The binder covers a patch of strands and loops, plus a bit of helix, on a DUF4352 domain-containing protein from Gramella sp. MAR_2010_147. The surface mixes aromatic and aliphatic side chains with exposed backbone and a few charges.

Target sequence: MERNPDLKIVSNNVEYELLVVSQNNQMNSYGLIFNESSKNTSTGEFGKLYLATLEIRNKSKEVKSVDLKNILLCDKNKNCLPPVRFDIKSAIDAHAKEILTLDAGEKKGREIYYAGSKSFFPGFLLLKDSGDFVEFEYKK

Starting minibinder, 79 residues: SSDIKVPDELFDKILTEIVEALERAEKKGEKVSEKEFVDIVTEHFAENGIKFESPEEAEEFMGDEFYSRFFAIYFERNQ

Folding the sequences together gives this model.
Amino acid sequence: MERNPDLKIVSNNVEYELLVVSQNNQMNSYGLIFNESSKNTSTGEFGKLYLATLEIRNKSKEVKSVDLKNILLCDKNKNCLPPVRFDIKSAIDAHAKEILTLDAGEKKGREIYYAGSKSFFPGFLLLKDSGDFVEFEYKK
Amino acid sequence: SSDIKVPDELFDKILTEIVEALERAEKKGEKVSEKEFVDIVTEHFAENGIKFESPEEAEEFMGDEFYSRFFAIYFERNQ
């Protein structure tokens, strides 16, 4: 999947680039997902886990700390979910801390998990503190 | 339903109990169906004084906030 340069937010000299939002099937080991039926049936679905993959860059000349809980996943009706888990991008089961510290000019990748009901359908990413957002089209 | 209000401390207690029940099922290699999960949720809320009038009311209560808080507790315990 190619990067979309329009999927960026810059706030307080930190750039947040949304690479992709996907539904995370690797969480099938949990009870809510274990009853996934064959591809032709959907019995056993209760709620949904989404994964937002971001690259976060400090564009300033100073060390910056970013609270990843500030990054919300929202549906078109402006119902927003807080993060429930953070992982280091491209590493299987490599948990990351909520506070991301970036040296001057540094870029780090993060995978952020969100959990919602069956009716939740993501449509934009929002920075809670600033209200800055980027809209995207989610494709299941 | 949106009419049911659960104090945060009690909510976290009940959700922790539900997570523990799922952890025990996982340890035994048992899968939990959607109906079984709703029953587990209903039972634990009832044991703590919060009774849903129907399965439909329980499912309505199990919205975005429920799942966000449930998974936040689950992931914190299983990091």

All structures and binding effects here are predicted rather than measured, and could be mistaken.

The binder initially docks mainly through helix 4, from D64 to F75, while helix 2 brings E34 and F37 against target F46. Each round changes the working design, meaning the best one so far.

Round 1 is E34Y+F71Y, and my guess from the modelling is that it greatly weakens binding. Binder E34 starts with a salt bridge to target K118, and binder F71 rests against target L32, V84 and A115. The variant has no reliable placement. Removing the charge or burying a hydroxyl among nonpolar groups could be responsible.

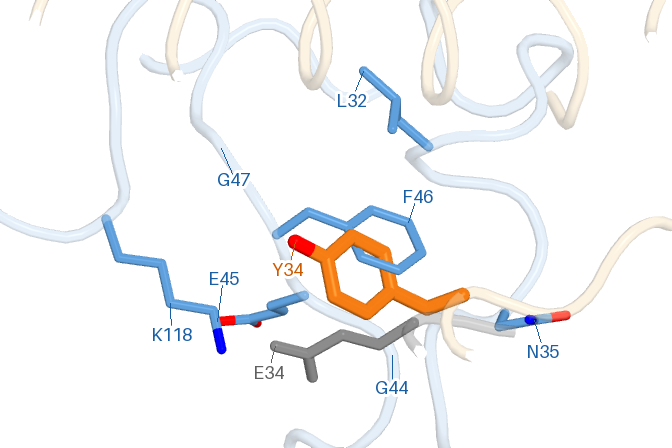
E34Y overlaid on the earlier pose, with the old side chain gray, the new one orange, and target residues including E45, F46 and K118 blue. Dashes in these pictures mark polar contacts in a single prediction; some don't hold up in repeat predictions, and the text doesn't count them.

The predicted outcome of round 2, S33Q+F75Y, is a much less stable complex. Binder S33 only grazes target F46, whereas binder F75 nestles against target M27, V84 and R85. I suspect the added hydroxyl suits that site poorly, but there is no dependable pose to check.

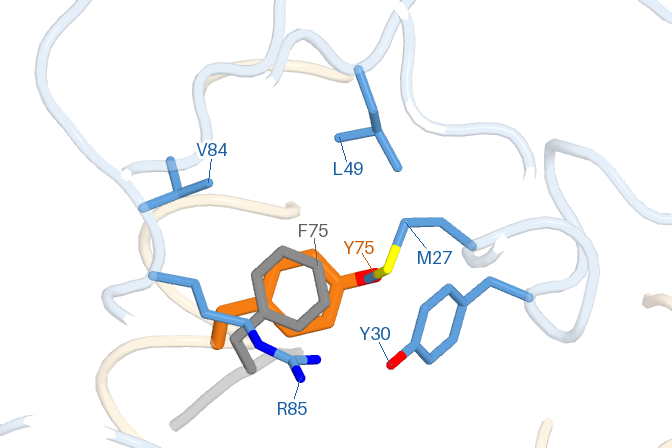
F75Y overlaid on the earlier pose, near target M27, V84 and R85.

With E30D+F75S in round 3, the binder is expected to bind far less tightly. Binder E30 has no lasting contact to lose, so the likelier cause is serine giving up the broad packing surface of F75. The docking is again uncertain.

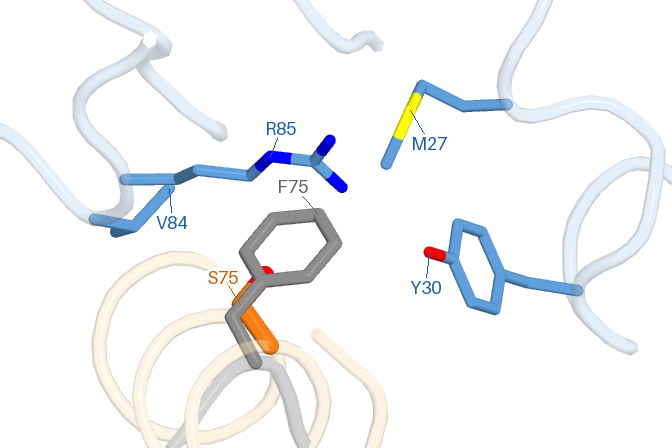
F75S overlaid on the earlier pose, near target M27, Y30, V84 and R85.

For round 4, my prediction is that D64V+A72I sharply weakens binding. Binder D64 hydrogen bonds to the side chain and backbone of target S117, which valine's side chain cannot do. Isoleucine may also crowd target V84, where the small A72 sits. No convincing pose emerges to distinguish these possibilities.

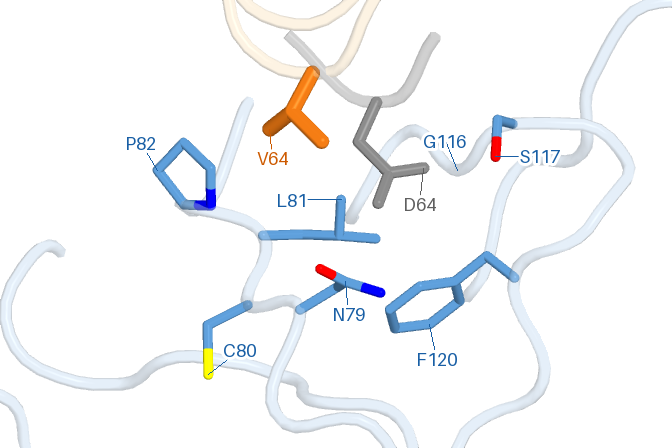
D64V beside target L81, S117 and F120.

Round 5, K31H+S33N, leaves the modelled complex about as stable as before. Binder position 31 trades a glancing contact with target N35 for a hydrogen bond to target E36, while position 33 still only skims the surface. An exposed loop bond may gain little over bonding to water. The starting sequence remains the working design.

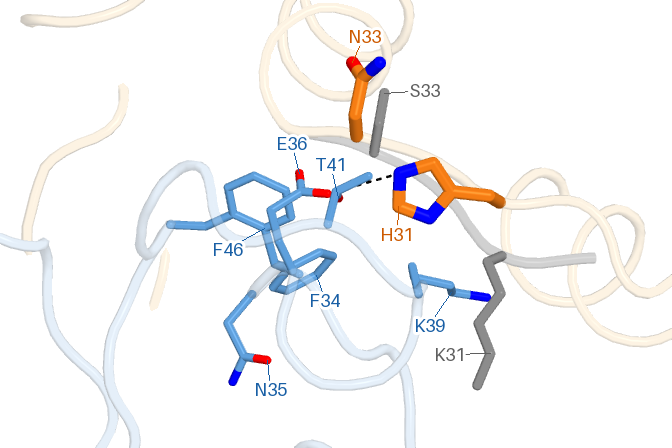
K31H+S33N near target N35, E36 and F46.

With D64S+A72M in round 6, expect much looser binding. Serine is polar but may be too short to reach target S117 as aspartate does, and methionine adds bulk beside target V84. Both explanations are tentative, since the variant cannot be placed reliably.

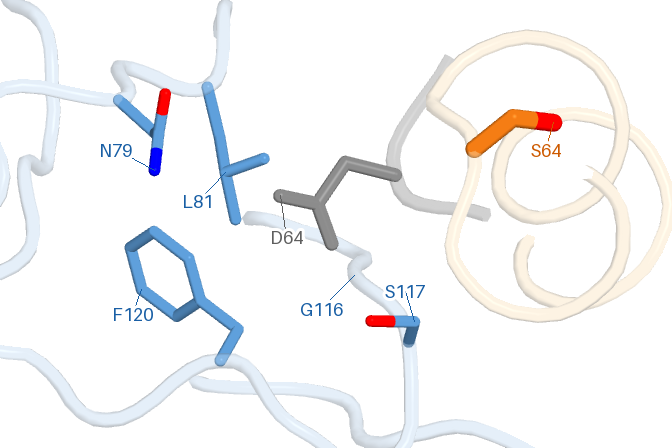
D64S overlaid on the earlier pose, near target L81, S117 and F120.

Round 7 brings E30K+F37N+Q79N, which I expect to weaken binding severely. Beforehand, binder F37 lies against target L32 and F46, binder Q79 touches target H95, and E30 has no steady partner. Losing the hydrophobic ring is my main suspect, though the changes come together and yield no trustworthy pose.

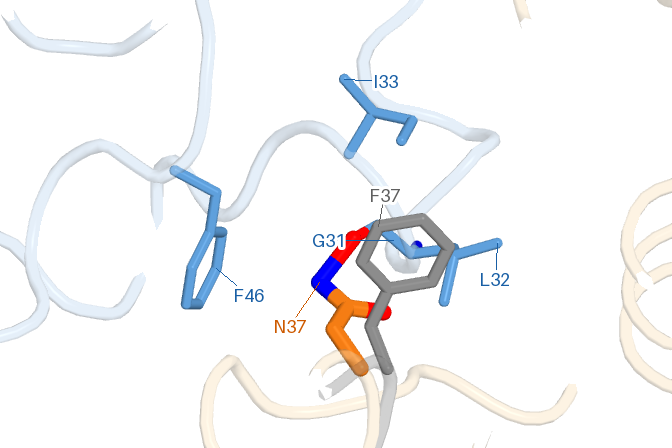
F37N beside target L32, I33 and F46.

The computed outcome of round 8, D64N+Y67W, is a more stable complex. Asparagine keeps the hydrogen bonds to target S117 while removing a negative charge near target D75. Tryptophan retains tyrosine's packing against target F46, G47 and G116, and exchanges S117 for target F34 and A115. Less repulsion, a broader ring, or both may outweigh the loss of position 64's contact with target F120 and of binder E34's salt bridge. Both changes enter the working design.

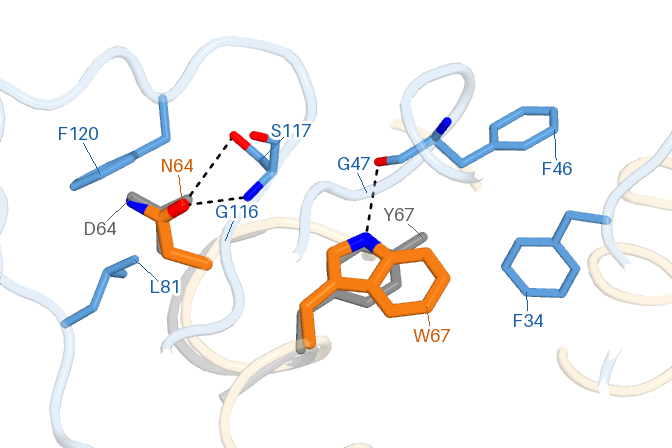
D64N+Y67W among target F46, G47, L81, G116 and S117.

With E26A+E34F in round 9, the binder is expected to bind more tightly. Binder E34, now without its salt bridge, sits near the similarly charged target E45. Phenylalanine removes that charge and packs against both E45 and F46, a plausible source of the gain. Meanwhile, binder position 26 lets go of target Y30, and binder F70 picks up target F34. The pair is carried forward.

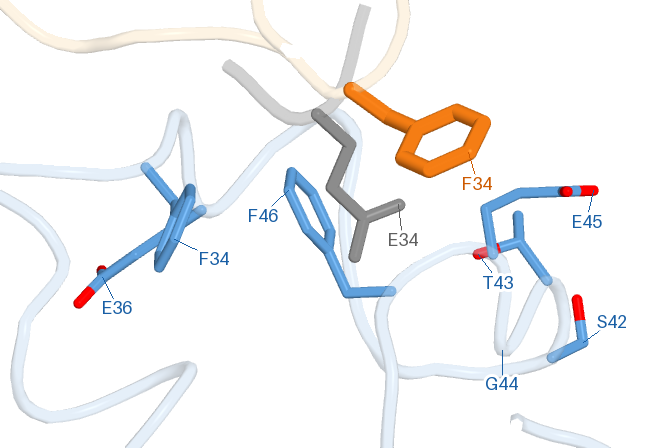
E34F beside target G44, E45 and F46.

My reading of the round 10 prediction is that F34Y+Y74L leaves binding essentially unchanged. Binder Y34 keeps target E45 and F46 and adds G44. Leucine at 74 holds target Y30 but loses I33, and binder F70 slips off target F34. The changes may be individually neutral or may cancel, and the working design stays put.

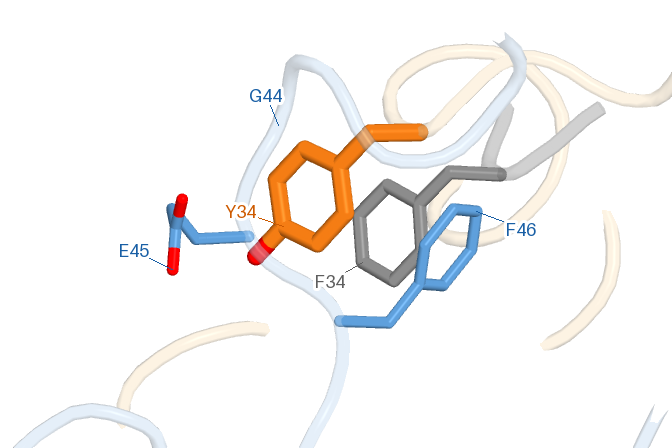
F34Y against target G44, E45 and F46.

Round 11, S33K+F71M, has little effect on the predicted stability of the complex. Binder position 33 remains peripheral. In the working design, F71 touches target M27, L49 and A115, while methionine touches V84 and A115, suggesting that a flexible nonpolar chain can stand in for the ring. This variant is not kept.

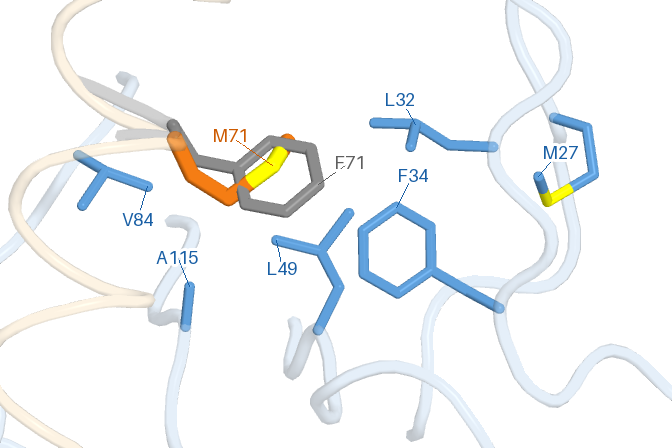
F71M among target M27, L49, V84 and A115.

With E60A+F71M+Y74L in round 12, tighter binding is expected. Binder M71 keeps target A115, L74 keeps target Y30, and F70 shifts from target F34 to L32. Binder position 60 has no steady contact before or after, and the other changed positions lose partners, so the contacts don't explain the gain. F71M and Y74L have not been combined before, so E60A cannot take sole credit. All three join the working design.

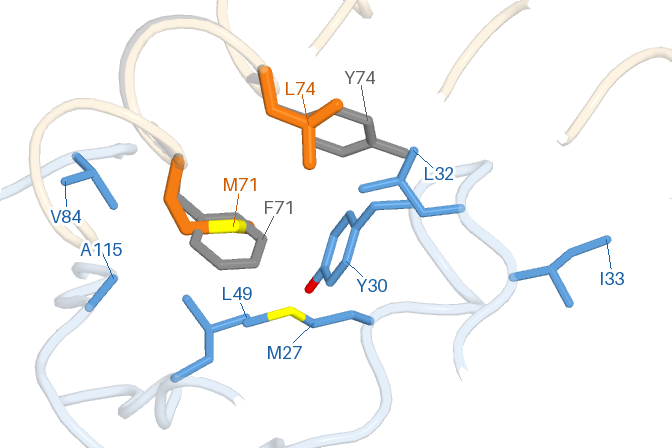
F71M+Y74L near target Y30, L32 and A115.

Round 13 is L22F+F37I+M62V, and my guess from the modelling is much weaker binding. Binder L22 and M62 only brush target L32 and S117, respectively, while F37 leans on target F46. The variant has no clear docking position. Lost aromatic packing or a disturbed binder core could account for that.

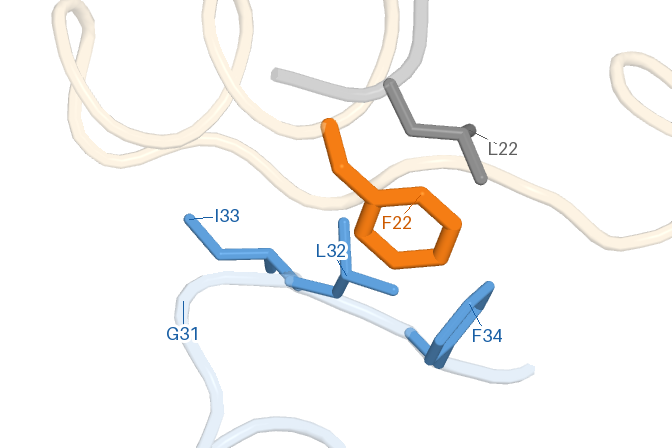
L22F overlaid on the earlier pose, near target L32, I33 and F34.

The predicted outcome of round 14, E30K+S68L, is a heavily destabilized complex. Binder S68 tucks against target P82 and hydrogen bonds to the backbone of target A115. Leucine is bulkier and lacks the hydroxyl, making it a likelier culprit than the charge reversal at the unengaged position 30, although no reliable pose confirms this.

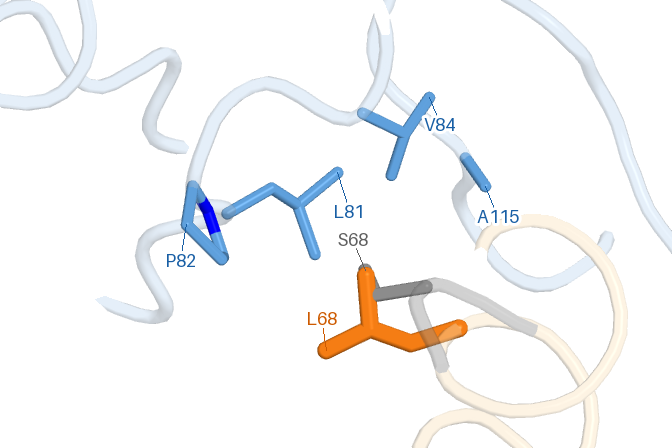
S68L beside target P82, V84 and A115.

With F34E+S68Q in round 15, the binder is expected to hold far less tightly. Glutamate keeps target F46 but stops packing against E45. Glutamine keeps target P82 but loses the bond to A115, perhaps because it is too long. Binder A72 also comes away from target V84.

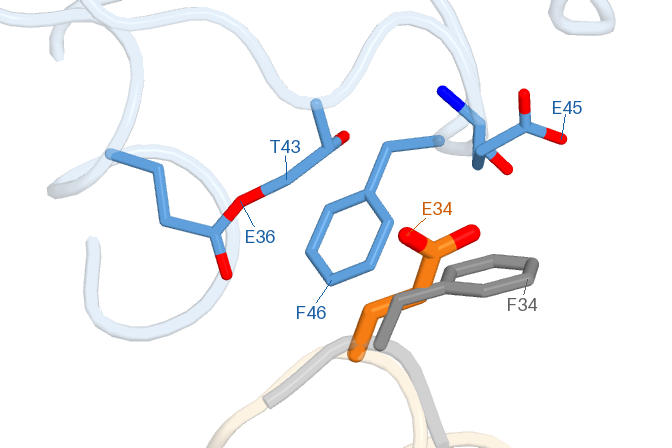
F34E near target E45 and F46.

For round 16, I predict that W67I+M71W greatly weakens binding. Isoleucine retains target A115 and G116 but no longer covers F46, G47 or S117. The new W71 adds target M27, Y30 and F34, while binder L22 gains target I33 and F70 loses target L32. Extra contacts elsewhere apparently cannot replace the ring at 67, or W71 itself strains the fit.

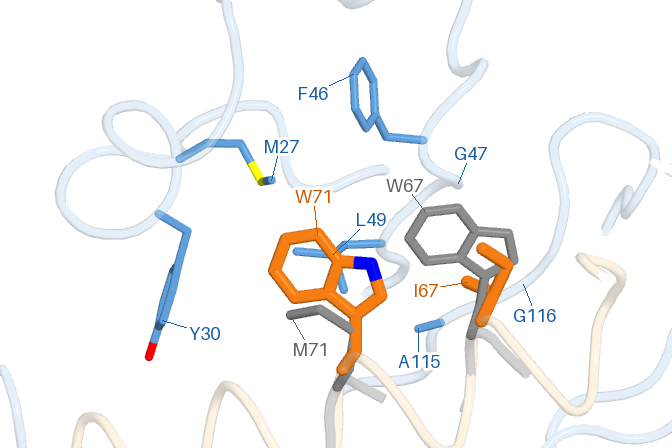
W67I+M71W among target M27, Y30, F46, A115 and G116.

Round 17, F34T+Q79Y, destabilizes the modelled complex. Threonine touches target F46 but loses E45, and binder F70 leaves target L32. Binder Y79 adds target R85 alongside H95, and W67 gains a hydrogen bond to the backbone of target F46, but these seem insufficient compensation.

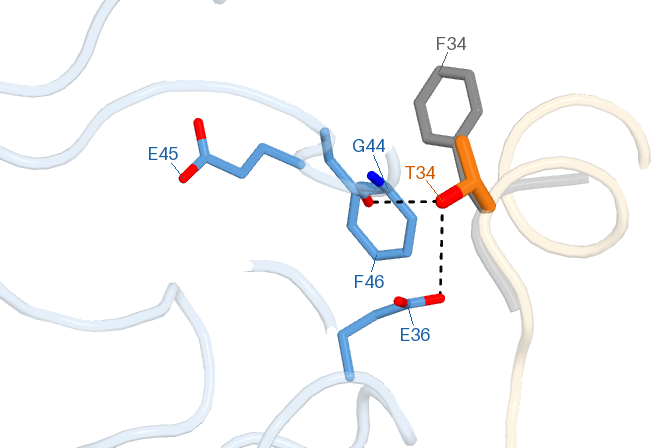
F34T near target G44, E45 and F46.

With S68V+F75L+N78I in round 18, expect far weaker binding. Valine loses the hydrogen bond to target A115. Binder F75 had been touching target L49, V84, R85 and Y113, of which leucine keeps only R85. Either loss could outweigh the new packing of binder I78 against target Y30 and M71 against target L49.

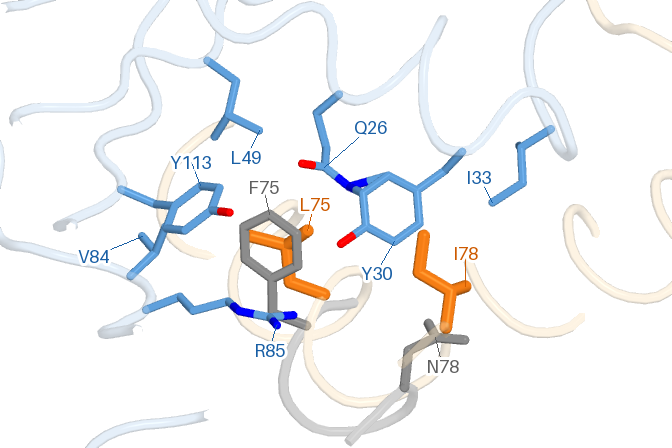
F75L+N78I near target Y30, L49, V84, R85 and Y113.

Round 19 is V32Q+W67G, which I expect to weaken binding drastically. Binder V32 hardly meets target F46, whereas W67 spreads across target F46, G47 and A115 through S117. Glycine removes that whole side chain and may loosen the helix, probably explaining why no credible pose remains.

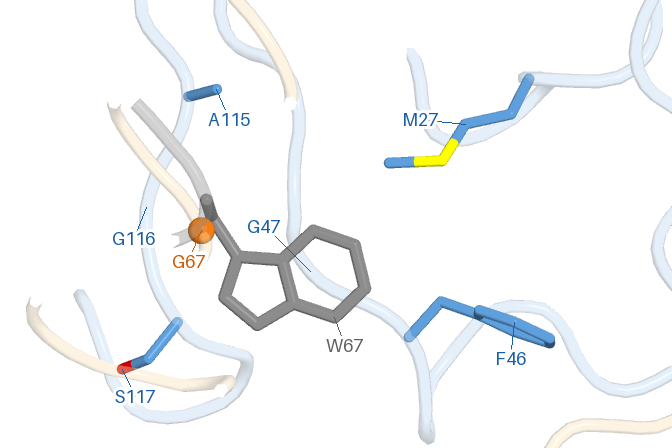
W67G overlaid on the earlier pose, near target F46, G47, A115 and G116.

The best design overall is the one from round 12, carrying E26A+E34F+E60A+D64N+Y67W+F71M+Y74L. It is predicted to bind far better than the start, with a confidently modelled interface.

Final sequence: SSDIKVPDELFDKILTEIVEALERAAKKGEKVSFKEFVDIVTEHFAENGIKFESPEEAEAFMGNEFWSRFMAILFERNQ

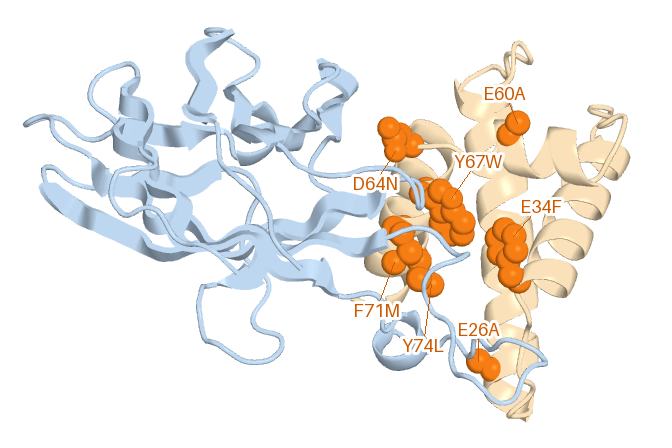
The final complex, with the target pale blue, the binder pale orange, and side chains that differ from the start as orange spheres.

For this target, the predictions favor a helix with compact hydrogen-bonding groups set among large rings. On the binder, that means neutral N64 bonding to target S117, small S68 bonding to the backbone of target A115, broad W67 over target F46, G47 and G116, and F75 against target L49, V84, R85 and Y113. From helix 2, they favor phenylalanine or tyrosine at 34 and phenylalanine at 37, both against target F46. Binder F70 and a small A72 complete the packing on target L32 and V84, while positions 71 and 74 accept methionine and leucine in place of rings.

The predictions argue against acidic side chains near target E45 and D75, losing the hydrogen bonds from binder 64 or 68, and shrinking the rings at 34, 37, 67 or 75. Added bulk at 72 and tyrosine at 71 or 75 also look risky. Every round combines changes, so each of these preferences remains an inference.